A proline juts from a helix of the Aspergillus translationally-controlled tumor protein homolog, beside a hydrophobic patch ringed with lysines. This is the site for our 68-residue minibinder. Every structure and every effect on binding here is computed, and none is measured.

Target sequence: MIIYKDIISGDEVLADTYNLQTVDNVFYQCDCKKYLKSTNEDFELEGANPSAEDGGDEGGEGEKVMVHDIEDQFRLVWLKPEEGLKPSKEAFKGHLKTYMKKVLEALTKKGAPAETIDEFKKAAPGAVKKVLANYDNYDVLMGQSMDGDAMHVLIDFREDGVTPYATLWKHGLEEMKV

Starting binder: QRRRRRRAKRLKRLRKILKKLKKYFKRKLAASGGKDEEAEELIELIEFFEDFDPEFQEGVLKELLASL

Backbone model:
């Protein structure tokens, strides 16, 4: 089993238990799932006052929240637009520029083969063009550490409109065999 | 070193070409009243990689030429 870690933050963000495909020599993509999960954030109270508060009525269920399966599995943080957390396209573009430079730095520092670095440099412009052109359609997720310089995981729908898929930068990931 | 001089010359030439193409796409975008989304995307791409190594800028040029 291979766990993929963000080379900048060290966060675990992907595993080979997903059916990964290499796209454009620069992405890993995989189908994923989206489902409702009960959050139930009421919090049984901490005050153990059993005779006092009986909410009595059992009508209140916790809210259900839509989550991505990869989010749930790797404790990713979904930057939801309805919460005002999804970066504007301009903010994302600035992040991506910094991210590309940091990935190149990390590959160089760890002595990645020249062909790996060349692959990244050749494929990055077309890939950046695609991601920026499609940005409005992405759900954007961060790794558990919320490192602002690390990868944003991008989720869109396949052409069928119902199958979500994740896109991650191949060269921003380091394999950990477990 | 000869390799450094060749790289500098290639980078200067690439930047000159990209500057001309940026002007072309800016005129194309203006002519469309700001509605030519492809021109806007290509301008974004040129600006994104302006301070990157020449290998990135060669890839930018490839994307622009595919759009002409």
């Amino acid at each position: 089993m291979i766990i993929y870690k963000d080379i900048i933050s060290g966060d675990e963000v992907l595993a080979d238990t997903y059916n990964l495909q290499t796209v454009d020599n620069v992405f890993y993509q995989c189908d994923c799932k989206k489902y409702l999960k009960s959050t139930n954030e009421d919090f049984e109270l901490e005050g153990a006052n059993p005779s006092a508060e009986d909410g009595g009525d059992e009508g209140g269920e916790g809210e259900k929240v839509m989550v991505h399966d990869i989010e749930d599995q790797f404790r990713l943080v979904w930057l939801k637009p309805e919460e005002g957390l999804k970066p504007s396209k301009e903010a994302f573009k600035g992040h991506l520029k910094t991210y590309m430079k940091k990935v190149l730095e990390a590959l160089t520092k760890k002595g990645a083969p020249a062909e790996t670095i060349d692959e990244f440099k050749k494929a990055a412009p077309g890939a950046v063009k695609k991601v920026l052109a499609n940005y409005d359609n992405y759900d954007v997720l961060m790794g558990q550490s919320m490192d602002g310089d690390a990868m944003h995981v991008l989720i869109d729908f396949r052409e069928d409109g119902v199958t979500p898929y994740a896109t991650l930068w191949k060269h921003g990931l380091e394999e950990m065999k477990v | 070193q000869r390799r450094r001089r060749r790289r500098a010359k290639r980078l200067k030439r690439l930047r000159k070409i990209l500057k001309k193409l940026k002007k072309y796409f800016k005129r194309k975008l203006a002519a469309s009243g700001g509605k030519d989304e492809e021109a806007e995307e290509l301008i974004e791409l040129i600006e994104f990689f302006e301070d990157f190594d020449p290998e990135f800028q060669e890839g930018v040029l490839k994307e622009l030429l595919a759009s002409l």

That proline is the target's P125. The binder faces the site with its second and third helices and the loop between them, laying L45, F48, F49, F52 and F56 across the patch while acidic side chains meet the lysines. Each candidate mutates the running best, initially this starting binder.

## Candidate 1

We change E to D at position 41, D to N at position 53 and F to L at position 56. The binder's E41 grazes target A133, its D53 pairs with target K121, and its F56 rests against target L104, F120, K121 and A124. Does this variant lose affinity?

Result: Yes, predicted affinity is lost. D41 still grazes A133, but N53 gives up the salt bridge, and L56 reaches only target K121 and P125. Both the missing charge and the smaller side chain may contribute.

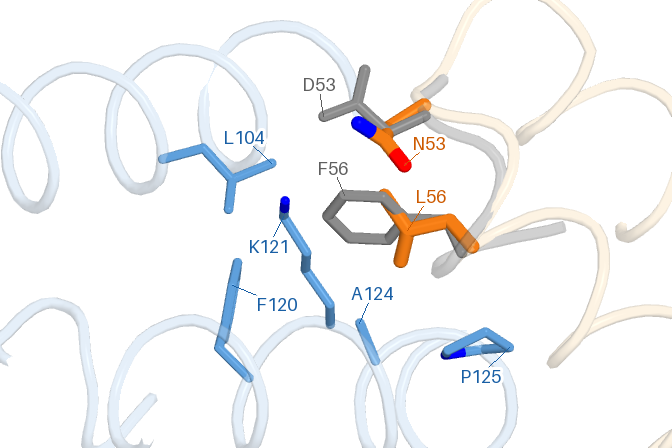
F to L at position 56 and D to N at position 53, old side chains gray and new orange, with target L104, F120, K121, A124 and P125 in blue. Each close-up shows one of several predicted models, with close polar atoms joined by dashes; a bond that most other predictions lack is treated as absent in the text.

## Candidate 2

Take E to M at position 41, at the edge of target A133, and L to F at position 45, where leucine lies against target P125, V128 and K129. How would you rate the pair: helps, hurts or neutral?

Result: Hurts, by prediction. M41 makes only glancing contact, F45 misses V128, and the binder's E44 loses its salt bridge to target K89. A flat ring may fit here less well than a branched leucine.

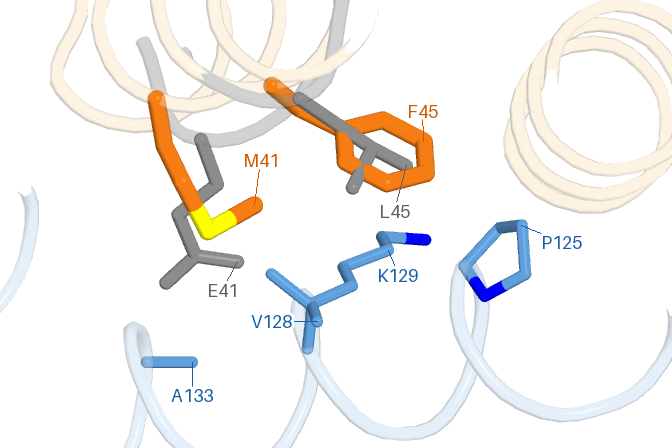
L to F at position 45 and E to M at position 41, with target P125, V128, K129 and A133.

## Candidate 3

Next come E to S at position 47, which skims target K97, and E to I at position 63, which touches target G126 and K129. What is the expected effect on binding?

Result: Essentially none is expected, so we keep the starting binder. S47 still skims K97, I63 meets target P125 and K129, and binder E41 pairs with that lysine. Neither replaced glutamate seems essential.

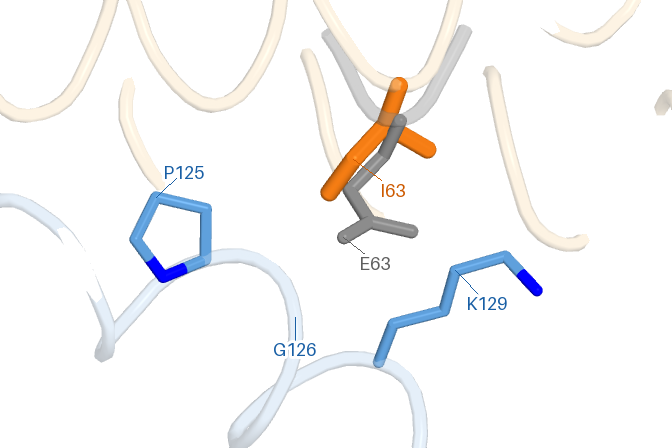
E to I at position 63, with target P125, G126 and K129.

## Candidate 4

Consider L to D at position 45 and F to L at position 52. The leucine touches target P125, V128 and K129, and the loop phenylalanine covers target K97, M100 and K101. Does this help or hurt?

Result: It hurts predicted binding. D45 forms a salt bridge with K129 but leaves P125 and V128, L52 misses K101, and binder E44 loses its salt bridges. The new charge pair apparently cannot make up for these losses.

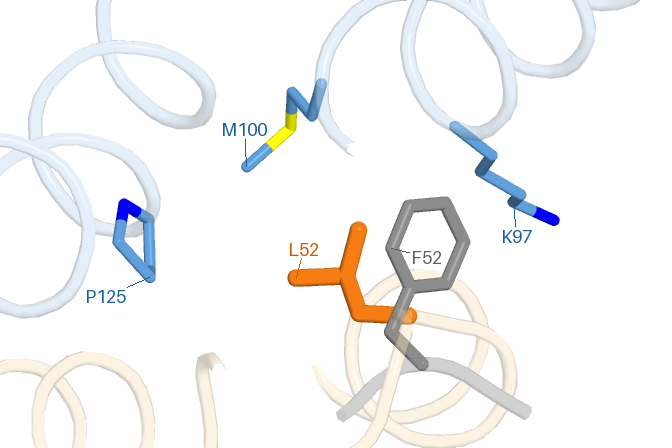
F to L at position 52, the old binder overlaid on the new pose, with target K97, M100 and P125.

## Candidate 5

Now try E to K at position 37, in the second helix, and Q to L at position 57, in the third. Neither original residue steadily touches the target. Does the variant lose affinity?

Result: No, it gains predicted affinity, and both mutations join the running best. The new residues make no steady target contact either, while binder R7 moves near the like-charged target K121. The contacts do not explain this gain.

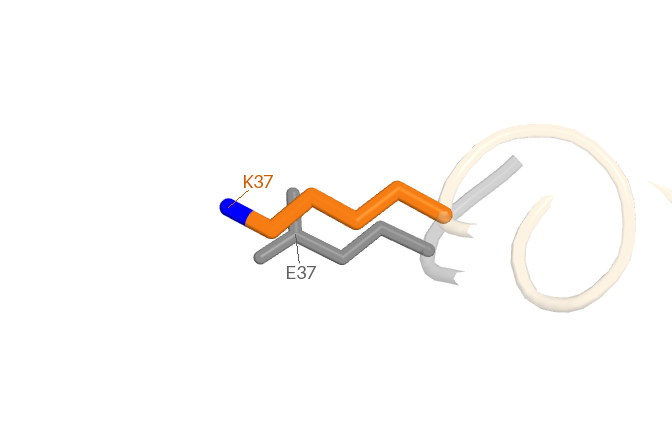
E to K at position 37, with no target residue near enough to draw.

## Candidate 6

Here we have L to A at position 11, off the interface in the first helix, and E to Q at position 41, which brushes target K129 and A133. Your rating: helps, hurts or neutral?

Result: Neutral in the prediction, and neither is kept. A11 stays off the interface and Q41 brushes the same residues, suggesting that charge matters little at this edge.

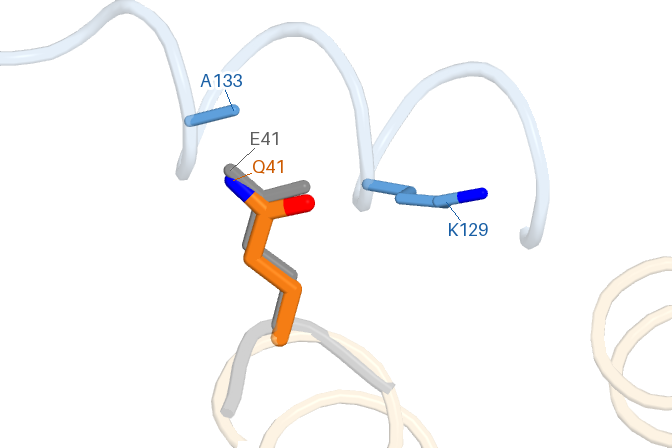
E to Q at position 41, with target K129 and A133.

## Candidate 7

Combine L to D at position 45 with F to Q at position 56. The leucine sits on target P125, V128 and K129, the phenylalanine on target L104, F120, K121 and A124. What effect should we expect?

Result: Binding is expected to diminish greatly. The binder can no longer be placed reliably, so its contacts are unknown. Polar replacements in both helices probably remove too much hydrophobic surface, though we cannot divide the blame.

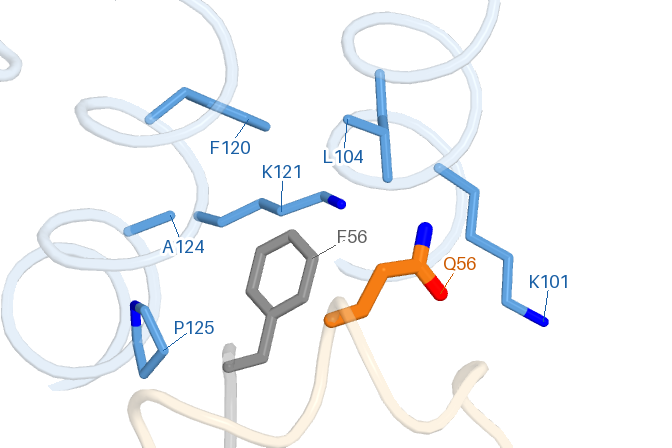
F to Q at position 56, with target L104, F120, K121 and A124.

## Candidate 8

Suppose we change F to Y at position 49, which contacts target P125 and V128, and F to Q at position 52, which contacts target K97, M100 and K101. Does that help or hurt?

Result: It hurts predicted binding severely, leaving no trustworthy arrangement of the complex. Burying a hydroxyl or an amide is costly without a hydrogen-bond partner, so either mutation could be responsible.

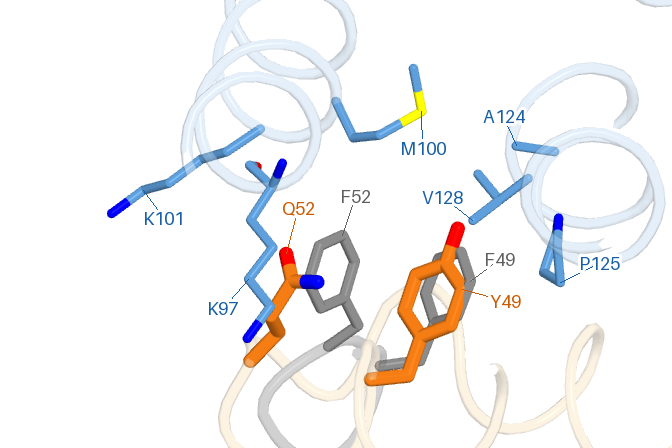
F to Y at position 49 and F to Q at position 52, with target K97, M100, K101, P125 and V128.

## Candidate 9

We make K to A at position 9, K to G at position 20 and E to Q at position 63. Only the glutamate has a steady partner, target G126. Is affinity lost?

Result: No, predicted affinity is preserved, and the running best stands. A9 and G20 remain off the interface, and Q63 still touches G126, a contact that seems to need no charge.

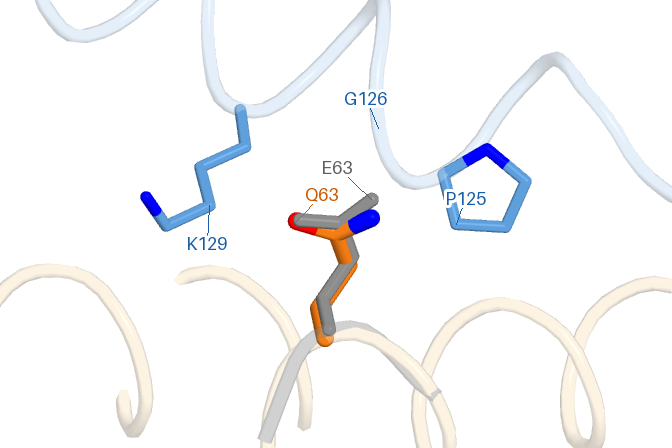
E to Q at position 63, with target P125, G126 and K129.

## Candidate 10

Take L to V at position 42, E to R at position 55 and G to Q at position 59. The leucine leans on target K129, the glutamate pairs with target K121, and the glycine skims target K122 and P125. Helps, hurts or neutral?

Result: Hurts, as modelled. V42 loses K129, R55 trades the K121 salt bridge for one with target D118, and Q59 settles against K122 and P125. Perhaps the lost lysine interactions are worth more than their replacements.

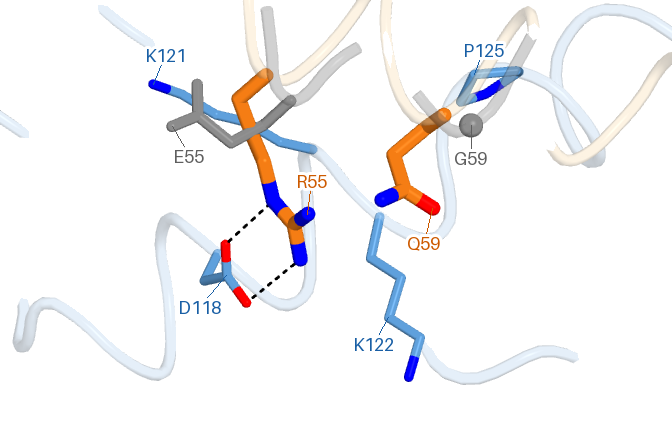
E to R at position 55 and G to Q at position 59, with target D118, K121, K122 and P125.

## Candidate 11

Next are K to R at position 19 and L to Y at position 21, both off the interface, plus E to Q at position 63, against target G126. In short, what is the expected effect?

Result: They are expected to enhance binding, and all three enter the running best. R19 and Y21 find no steady target partner, Q63 keeps G126, and binder E41 gains a salt bridge to target K129. The first-helix mutations might act indirectly, but none is tested alone.

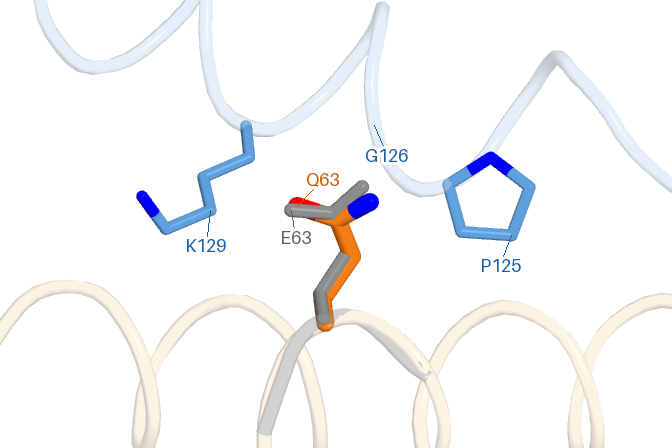
E to Q at position 63, with target P125, G126 and K129.

## Candidate 12

Try K to G at position 20, E to Q at position 41 and K to A at position 62. Neither lysine steadily touches the target, while the glutamate now pairs with target K129 and rests on A133. Does this help or hurt?

Result: Neither, by prediction, so nothing is carried forward. Q41 only grazes those partners, which suggests that the salt bridge does not explain the previous gain.

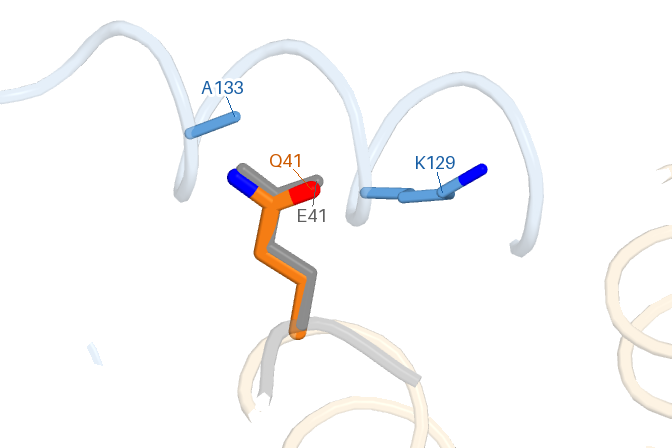
E to Q at position 41, with target K129 and A133.

## Candidate 13

Now E to Q at position 41 accompanies L to I at position 42 and P to A at position 54. The glutamate and leucine both engage target K129, whereas the proline has no steady partner. Does the variant lose affinity?

Result: No, computed affinity holds, and the running best is unchanged. Q41 and I42 merely brush K129, and A54 stays clear. These peripheral contacts appear dispensable.

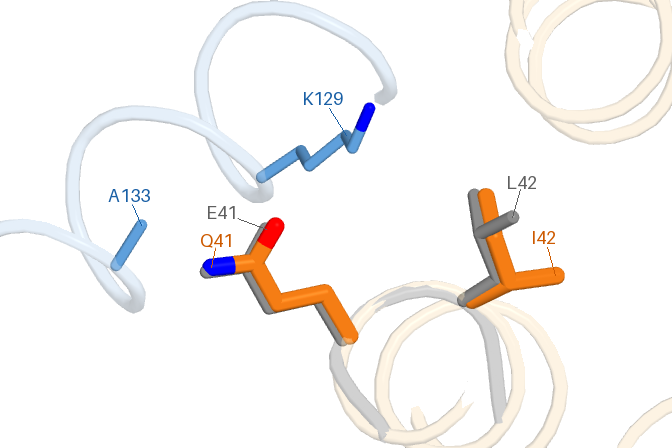
E to Q at position 41 and L to I at position 42, with target K129 and A133.

## Candidate 14

Consider L to F at position 45, E to D at position 55 and G to F at position 59. The leucine touches target P125, V128 and K129, the glutamate lies along target K121, and the glycine grazes P125. How do you rate these?

Result: They hurt predicted binding greatly. F45 again misses V128, D55 keeps the salt bridge without the packing, and F59 meets target K121 and K122. Binder E41 and L42 lose their hold on K129. The added rings may shift how the helices sit.

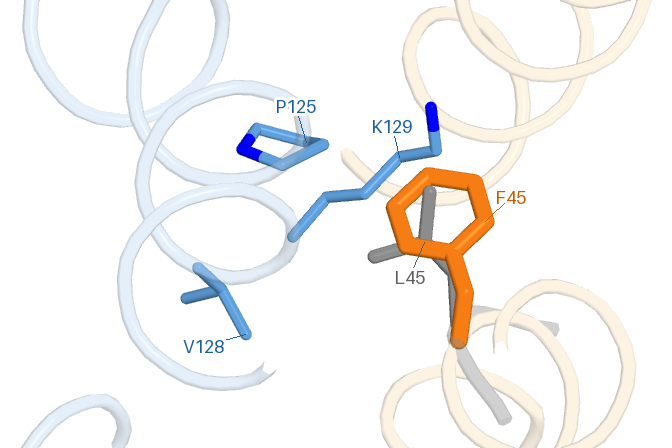
L to F at position 45, with target P125, V128 and K129.

## Candidate 15

We pair R to E at position 6, off the interface, with E to Q at position 41, which engages target K129 and A133. What effect do you expect?

Result: No appreciable effect is expected, and neither mutation is kept. E6 finds no steady target partner, and Q41 again drops the salt bridge at little apparent cost.

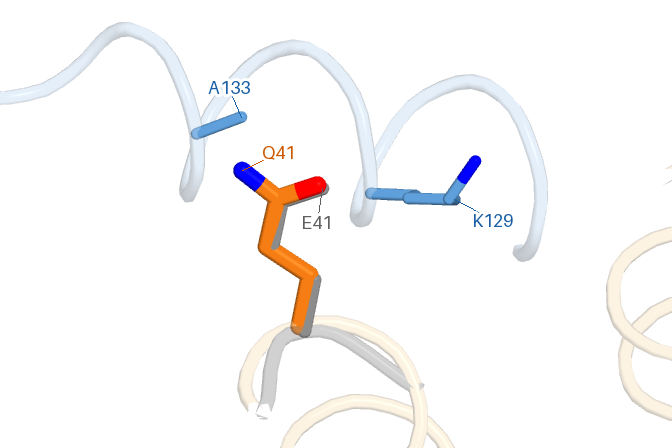
E to Q at position 41, with target K129 and A133.

## Candidate 16

Take L to Y at position 45, E to D at position 47 and F to W at position 49. The leucine and phenylalanine share target P125 and V128, the leucine also touches target K129, and the glutamate skims target K97. Does this help or hurt?

Result: It hurts modelled binding. Y45 hydrogen-bonds to the P125 backbone but loses V128, W49 extends to target M100 and A124, and D47 still skims K97. Binder E41 and E44 lose salt bridges to target K129 and K89. The larger rings may crowd the site.

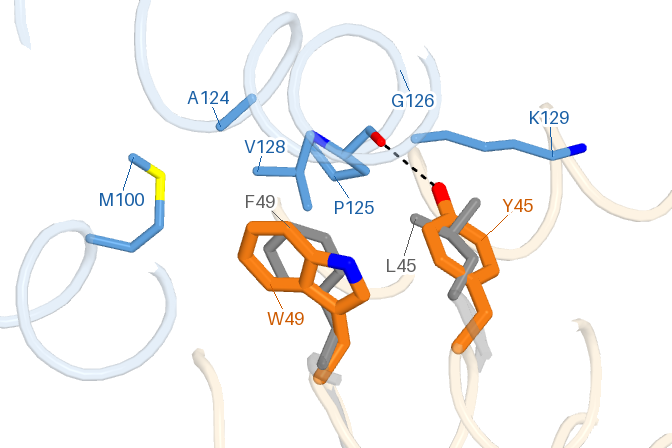
F to W at position 49 and L to Y at position 45, with target M100, A124, P125, V128 and K129.

## What the target wants

The overall best is candidate 11, predicted to bind far better than the start. It carries R19, Y21, K37, L57 and Q63. Of these, only Q63 steadily touches the target, so contacts leave the improvement largely unexplained.

Final binder: QRRRRRRAKRLKRLRKILRKYKKYFKRKLAASGGKDKEAEELIELIEFFEDFDPEFLEGVLKQLLASL

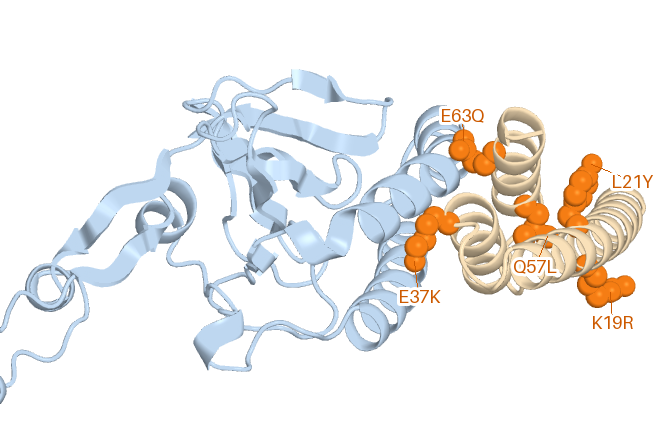
The final complex, target pale blue and binder pale orange, with side chains that differ from the start as orange spheres.

The predictions favor a hydrophobic center: leucine at binder position 45, reaching target V128, and phenylalanines at 49, 52 and 56, covering the patch from target P125 to M100 and L104. Binder F48 also lies in this center, though it goes untested. Around it, the binder's acidic E44, D51, D53 and E55 meet the target's lysines, while positions 41 and 63 tolerate uncharged side chains.

The predictions disfavor rings or aspartate at 45, smaller or polar residues at 52 and 56, larger rings at 49, bulk at 59, and loss of the acids facing target K121. Each warning rests on mutations made in combination, but together they favor preserving the fit of the center and exploring positions outside it.